Side-chain swaps in a minibinder against a C1q-related protein

A phenylalanine sits on a strand of the target, with a hydrophobic stretch to one side and aspartate-rich loops nearby. The target is complement C1q tumor necrosis factor-related protein 2 from Aspidochirotida, possibly just one domain of it, and the binder is a helical protein of 90 residues. All structures and binding changes here come from computational modelling, not measurement.

Target sequence: MSVMGLFGNRKVHFSVAMTGKLEGRETSQPIRFDKVFSREPEELFSVEEKSSEFVCPRPGAYYFTFSIRADQGKSASVQLVKNQTPQVMNFVDLNDNNTGVSTQTVILDLQAGDKVWLRLDGGLDYGLRSHPLSPMITFTGISL

Starting binder: MDKLSLVVEAYIAGQISFAELVAFSEALQEYLRRTYGSERAREAIRAARRYVSYAFLTRYHAGDPELRERYYRAALRYRREFREAYRRLQ

Computed backbone of the complex, before any changes:
Amino acid sequence: MSVMGLFGNRKVHFSVAMTGKLEGRETSQPIRFDKVFSREPEELFSVEEKSSEFVCPRPGAYYFTFSIRADQGKSASVQLVKNQTPQVMNFVDLNDNNTGVSTQTVILDLQAGDKVWLRLDGGLDYGLRSHPLSPMITFTGISL
Amino acid sequence: MDKLSLVVEAYIAGQISFAELVAFSEALQEYLRRTYGSERAREAIRAARRYVSYAFLTRYHAGDPELRERYYRAALRYRREFREAYRRLQ
């Protein structure tokens, strides 16, 4: 009998969005989410916390995906960060057509207590714009 | 100046991690702000960030040679912009 058989193997997930705008600053800043599409367990992702972090409840592999959209006349660089260490980047350049949604994915091996979050990189020429009825800034994670 | 190019090329070649590339980039940005002031350094910092972004895309798309080449050319454009902006600060 494996250790996993003793503690169960419950799947967890979250899917959240930011519905407004975020203007770039000189330094990076966390992206905070104000809408929940789904989460299990319910406490998995607190949108009332200013950090808006996923805190890993148990060791394992996790699939993450996040979508961004740059503000009018702006570029956007968003990093997915594990604890303090950036893992991958989702980047939209103003010089490309930036009216659409750009999506990035990654699978990470996590330990209990590991934090995964998104930050808008530093830059006054960066900005994000979503929509309250059709959110375009999303963050989703699921245990594998 | 040439240190940024060495770090970026090491990243593209798979010799260092994205976290190491970002750490160097952020240290460089802070150095430029401290040494020359935020307003004066703004263009060099912008170019450095874009160079790093296109370096990430170059390595991320290693499986698509045409797309990788387009991103690498974009990276080289921002390398040139960074070198020029940095020269003007000195």

That phenylalanine is the target's Phe91. The binder's second and third helices lie against it and the adjoining stretch from Pro86 to Met89, and reach the loops around target Glu26, Asp93 and Asp125. Each round is compared with the best design so far.

The first swap is Y54S, in helix 3. Once it is made, the predicted interaction with the target is severely undermined. Tyr54 rests against target Phe91 and hydrogen-bonds to Asp93, whereas the serine variant has no reliable pose. Serine keeps a hydroxyl but probably lacks the reach for either job. Tyr54 stays.

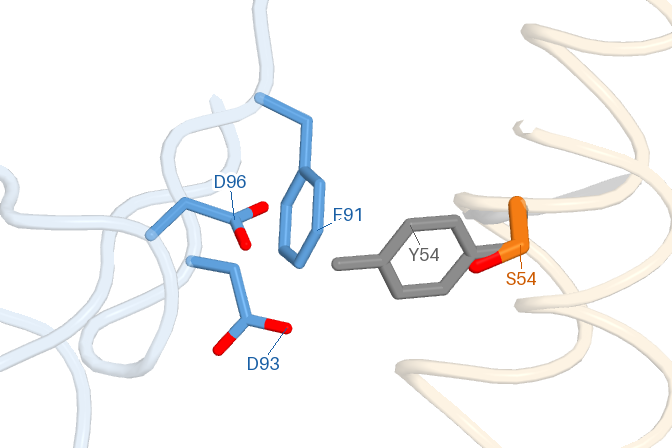
Y54S beside target Phe91, Asp93 and Asp96, with the old side chain gray, the new one orange and target residues blue. Each close-up shows one of several predicted models, with close polar atoms joined by dashes; the text follows the consensus of the predictions, so the two can differ.

The R46L and F56A variant, with both swaps in helix 3, is predicted to bind far worse. Arg46 forms a salt bridge with target Asp125, and Phe56 covers Val88 and Met89. Leucine removes the charge and alanine the ring, but the variant cannot be placed confidently and the blame cannot be divided. Neither is kept.

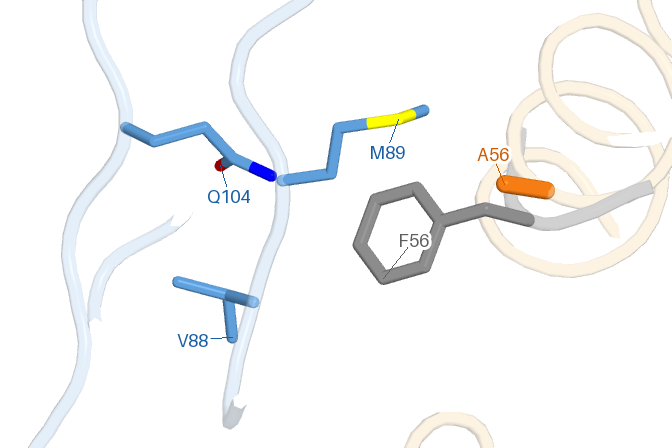
F56A with target Val88, Met89 and Gln104.

R46N on its own is classed as affinity-enhancing in the prediction. The salt bridge gives way to an asparagine that only grazes target Asp125. Binder Arg49 gains packing against Tyr126, while Arg50 loses its packing on Phe91. These shifts do not clearly explain the gain, but the bridge is evidently dispensable. R46N is carried forward.

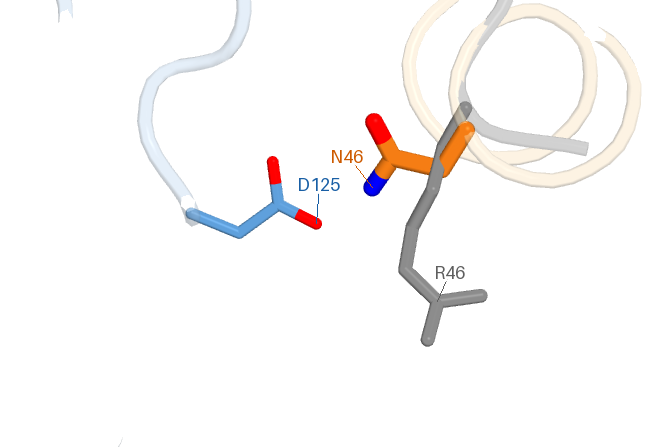
R46N with target Asp125.

With R49N, one turn along helix 3, the modelled interaction is greatly weakened. Arg49 hydrogen-bonds to the backbones of target Glu26 and Gly122 and lies against Gly122 and Tyr126. Asparagine retains only the Gly122 bond. In this setting, the shorter side chain seems to leave lost contacts unreplaced, and the swap is dropped.

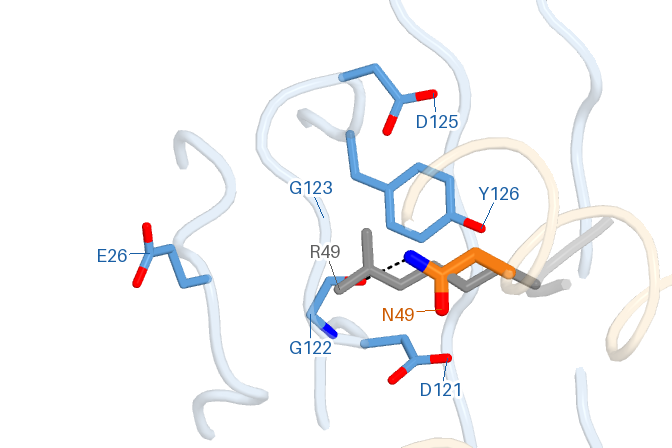
R49N among target Glu26, Asp121, Gly122, Gly123, Asp125 and Tyr126.

The S53P variant, also in helix 3, is expected to bind worse. Proline packs against target Met89 and Phe91, as serine does. Elsewhere, binder Arg49 picks up Gly123 but loses its bond to the target's Glu26 backbone, Phe18 slips off Gln87, and Tyr60 stops packing on Gln104. Proline constrains a helix backbone, which may shift these neighbours. Ser53 is retained.

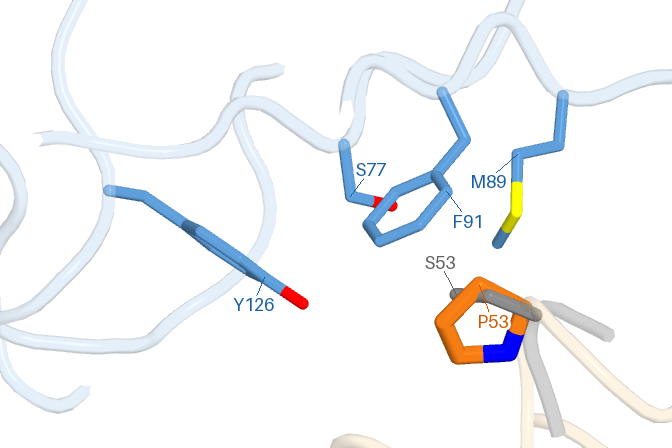
S53P near target Ser77, Met89, Phe91 and Tyr126.

Combining R50H with S53P is computed to reduce affinity sharply. Arg50, in helix 3, hydrogen-bonds to target Ser75 and pairs with Asp93 and Asp125. Histidine instead hydrogen-bonds to Asp125 and leans on it and Tyr126, while position 53 keeps its partners. Binder Arg70 gains a salt bridge to Asp96, but Arg33 and Ser38 lose their polar links to target Glu26, and Arg49 leaves Tyr126. The cost may be spread across these losses. The pair is discarded.

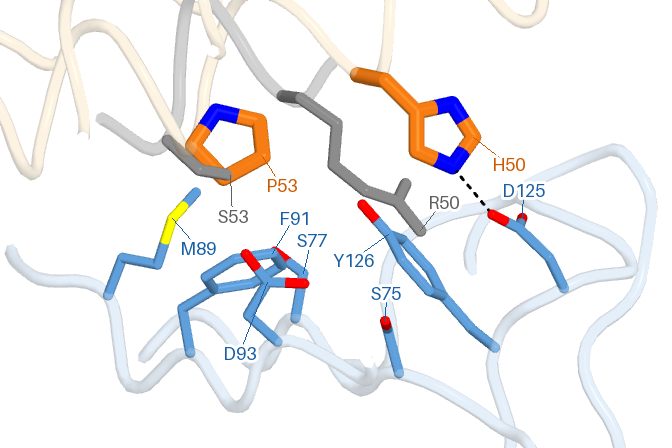
R50H and S53P with target Ser75, Ser77, Met89, Phe91, Asp93, Asp125 and Tyr126.

Once N46K, R49D and Y60N are made along helix 3, the predicted interaction is badly undermined. No dependable pose emerges. Lysine replaces a light contact with target Asp125, aspartate brings negative charge toward acidic loops where Arg49 bonds to the backbone, and asparagine may fall short of Tyr60's partner, Gln104. Charge repulsion is plausible but not isolated. None is kept.

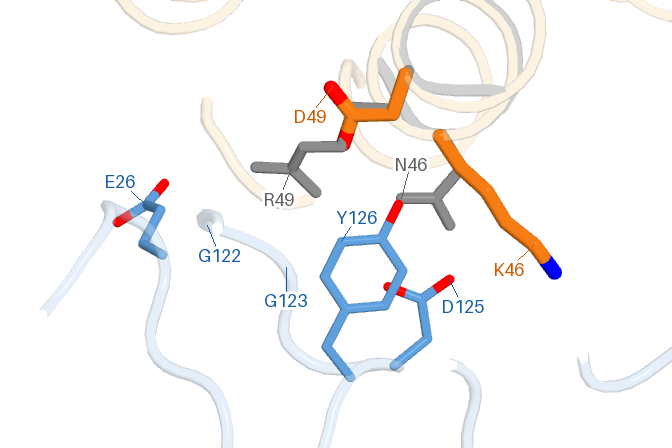
R49D and N46K, laid onto the earlier design's pose, with target Glu26, Gly122, Gly123, Asp125 and Tyr126.

The F18T and E26V variant, altered in helix 2, is predicted to bind much worse. Phe18 spreads over target Gln79 and Pro86 through Met89. The binder's Glu26 forms a salt bridge with Arg119, though it also sits near the like-charged Asp121. The variant gives up both a broad ring and a charge pair, and its pose is uncertain. Both original residues stay.

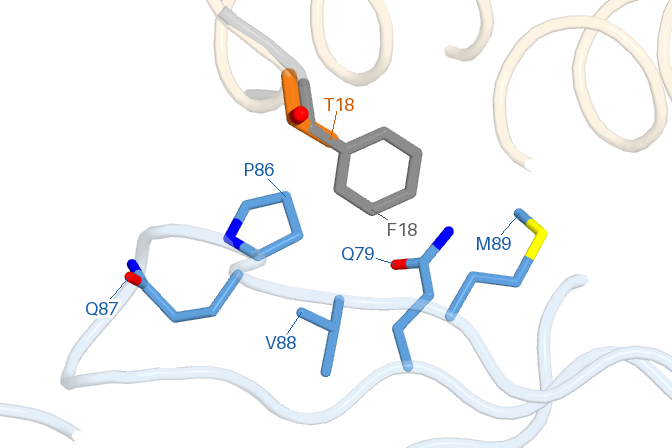
F18T, laid onto the earlier design's pose, with target Gln79, Pro86, Gln87, Val88 and Met89.

R50H alone falls in the affinity-reducing class, by prediction. Histidine settles against target Phe91, giving up arginine's hydrogen bond to Ser75 and its salt bridges to Asp93 and Asp125. With these neighbours, ring packing apparently does not repay the polar losses. Arg50 remains.

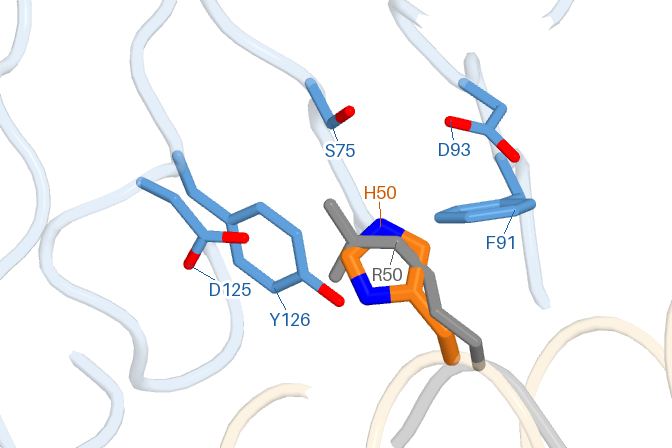
R50H with target Ser75, Phe91, Asp93, Asp125 and Tyr126.

After R33N, R50A and Y60V, the modelled interaction is far weaker. Arg33, in helix 2, packs and pairs with target Glu26, Arg50 engages Ser75, Asp93 and Asp125, and Tyr60 holds Gln104. All the replacements are shorter and uncharged, so several polar anchors are probably lost at once. No trustworthy pose shows which matters most, and the set is dropped.

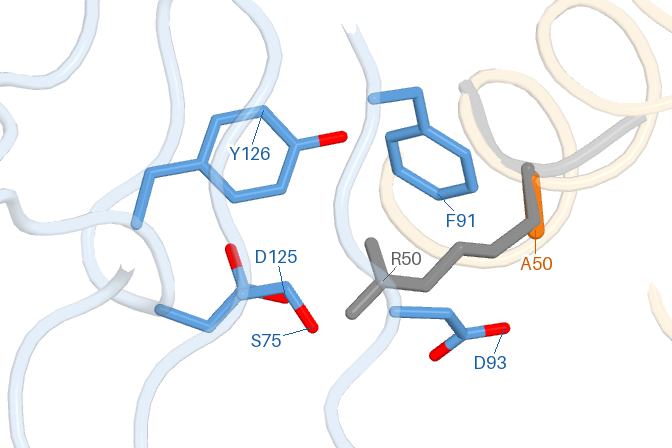
R50A, laid onto the earlier design's pose, with target Ser75, Phe91, Asp93, Asp125 and Tyr126.

The F56V variant is expected to bind worse. Valine still touches target Met89 but no longer reaches Val88. Binder Arg33 also loses its salt bridge, Arg49 its packing on Tyr126, and Tyr60 its hydrogen bond to Gln104. This greasy patch seems to need size as well as hydrophobicity, so Phe56 stays.

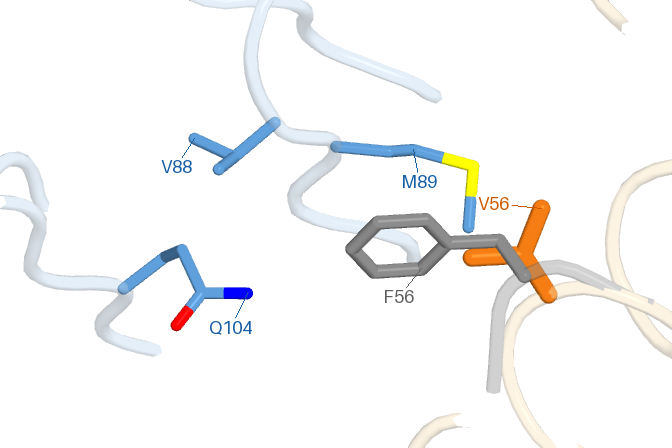
F56V with target Val88, Met89 and Gln104.

The E26L, S38Q and R42E mutant is predicted to be strongly affinity-reducing. Leucine cannot keep the salt bridge to target Arg119. In helix 3, Ser38 hydrogen-bonds to the target's Glu26 and Arg42 just brushes Leu124, so the swaps lengthen one side chain and add negative charge near an acidic loop. The pose is unresolved, as is each swap's share. None is kept.

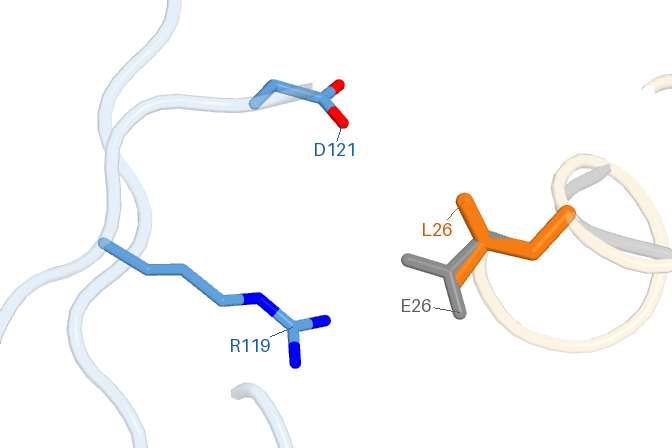
E26L, laid onto the earlier design's pose, with target Arg119 and Asp121.

When R49N and S53P are made together, the predicted interaction is strengthened. Asn49 gives up arginine's bond to target Glu26 but keeps the one to Gly122, packs on Tyr126 and adds a backbone hydrogen bond to it. Pro53 still covers Met89 and Phe91. Binder Val22 gains Gln79, while Tyr60 loses packing on Gln104. Each swap loses alone on this same design, so they depend on each other, perhaps because proline adjusts the helix to bring asparagine against Tyr126. Both are carried forward.

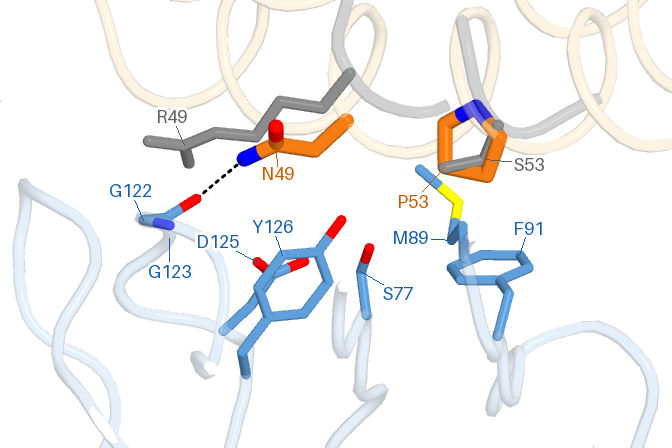
R49N and S53P with target Ser77, Met89, Phe91, Gly122, Gly123, Asp125 and Tyr126.

The V22H, E26Y and R77V variant is computed to bind far worse. Val22, in helix 2, fits against target Gln79 and Pro86, and binder Glu26 pairs with Arg119. Arg77, in helix 4, has no lasting target contact. Bulky rings may crowd helix 2, and the charge pair is removed, but without a credible pose this remains a guess. All are discarded.

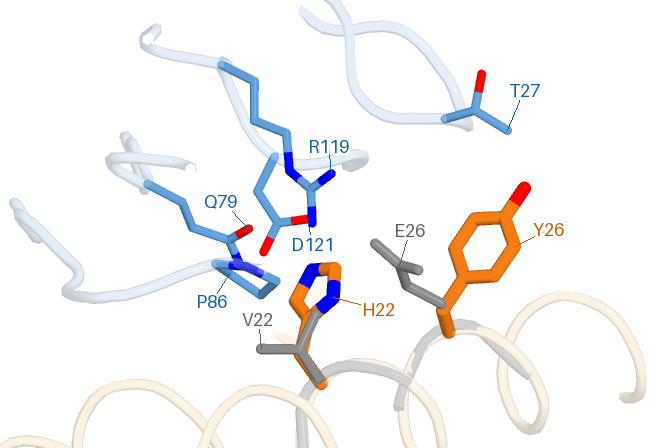
V22H and E26Y, laid onto the earlier design's pose, with target Thr27, Gln79, Pro86, Arg119 and Asp121.

Y78S, in helix 4, is modelled as strongly affinity-reducing. Tyr78 hydrogen-bonds to target Asn95, and with serine the complex has no convincing pose. The ring probably carries the hydroxyl out to that loop and may also support the binder's own fold. Tyr78 stays.

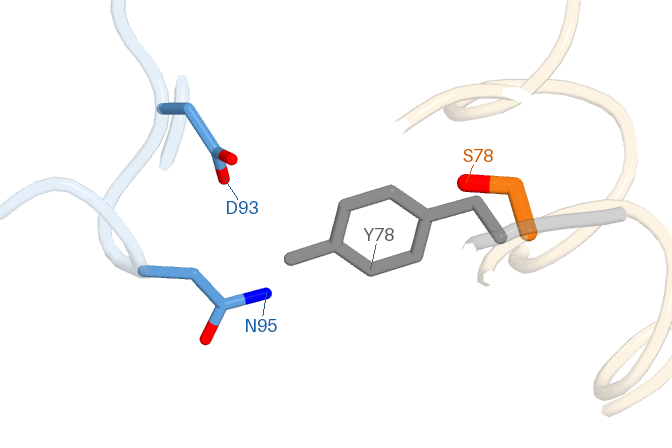
Y78S with target Asp93 and Asn95.

Once R33H is made, the interaction is predicted to be stronger. Histidine keeps the packing on target Glu26 without the salt bridge. Binder Arg42 now pairs with Asp125 and Asn46 packs against it, while Arg50 loses its bridge to that residue. The gain may come from this rearrangement more than from histidine itself. R33H is carried forward.

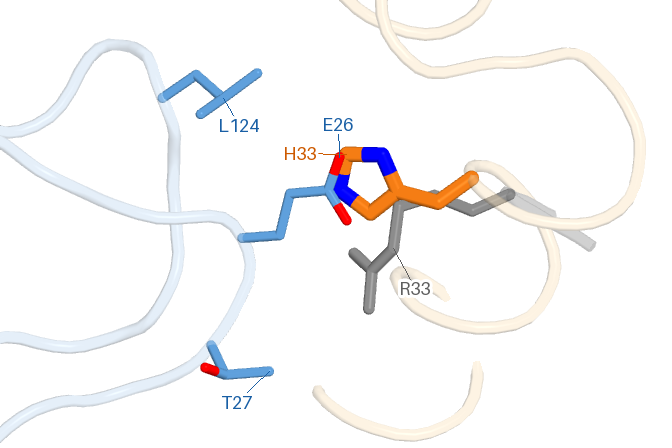
R33H with target Glu26, Thr27 and Leu124.

The H33R, R34E and R50H variant is expected to bind better. Arg33 restores the salt bridge to target Glu26, and position 34, next to it in helix 2, makes no steady contact before or after. His50 loses the bridge to Asp93 but keeps the Ser75 hydrogen bond and packs on Ser75 and Phe91, while binder Arg42 gains packing on Leu124. The earlier His50 variants lack that Ser75 bond, and here Arg42 already serves Asp125, which may make histidine affordable. No single swap can be credited, and all are kept.

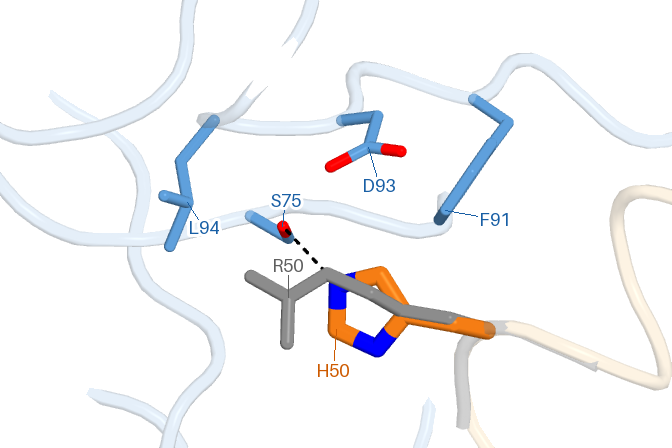
R50H with target Ser75, Phe91, Asp93 and Leu94.

This variant is the best overall, with a confidently modelled interface and predicted binding far better than at the start. Its net changes are R34E, R46N, R49N, R50H and S53P.

Final binder: MDKLSLVVEAYIAGQISFAELVAFSEALQEYLRETYGSERAREAINAANHYVPYAFLTRYHAGDPELRERYYRAALRYRREFREAYRRLQ

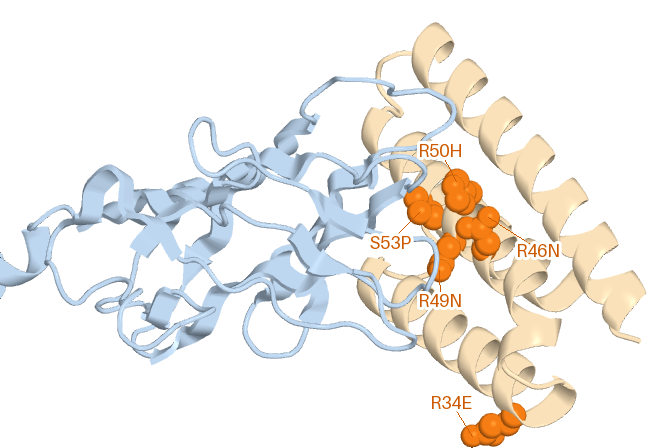
The final complex, with the target pale blue, the binder pale orange and side chains that differ from the start as orange spheres.

The predictions favor broad hydrophobic cover from target Pro86 to Phe91, supplied by binder Phe18, Val22, Tyr54 and Phe56, and long, hydroxyl-bearing rings at 54 and 78 to reach the loop from Asp93 to Asp96. Single swaps support keeping Tyr54, Phe56 and Tyr78 large. The evidence for Phe18, Val22, Tyr60 against Gln104, and binder Glu26 against Arg119 comes only from combined swaps.

At the acidic loops, the preferred design uses Arg33 for target Glu26 and Arg42 for Asp125, although histidine also serves at 33. Compact polar residues take the other places: Asn46, Asn49 when partnered with Pro53, and His50 where it can reach both Ser75 and Phe91. The predictions argue against shrinking the aromatic anchors, against making the 49 or 53 swap alone, and, less certainly, against negative charge at 42 or 49 or removing it from 26.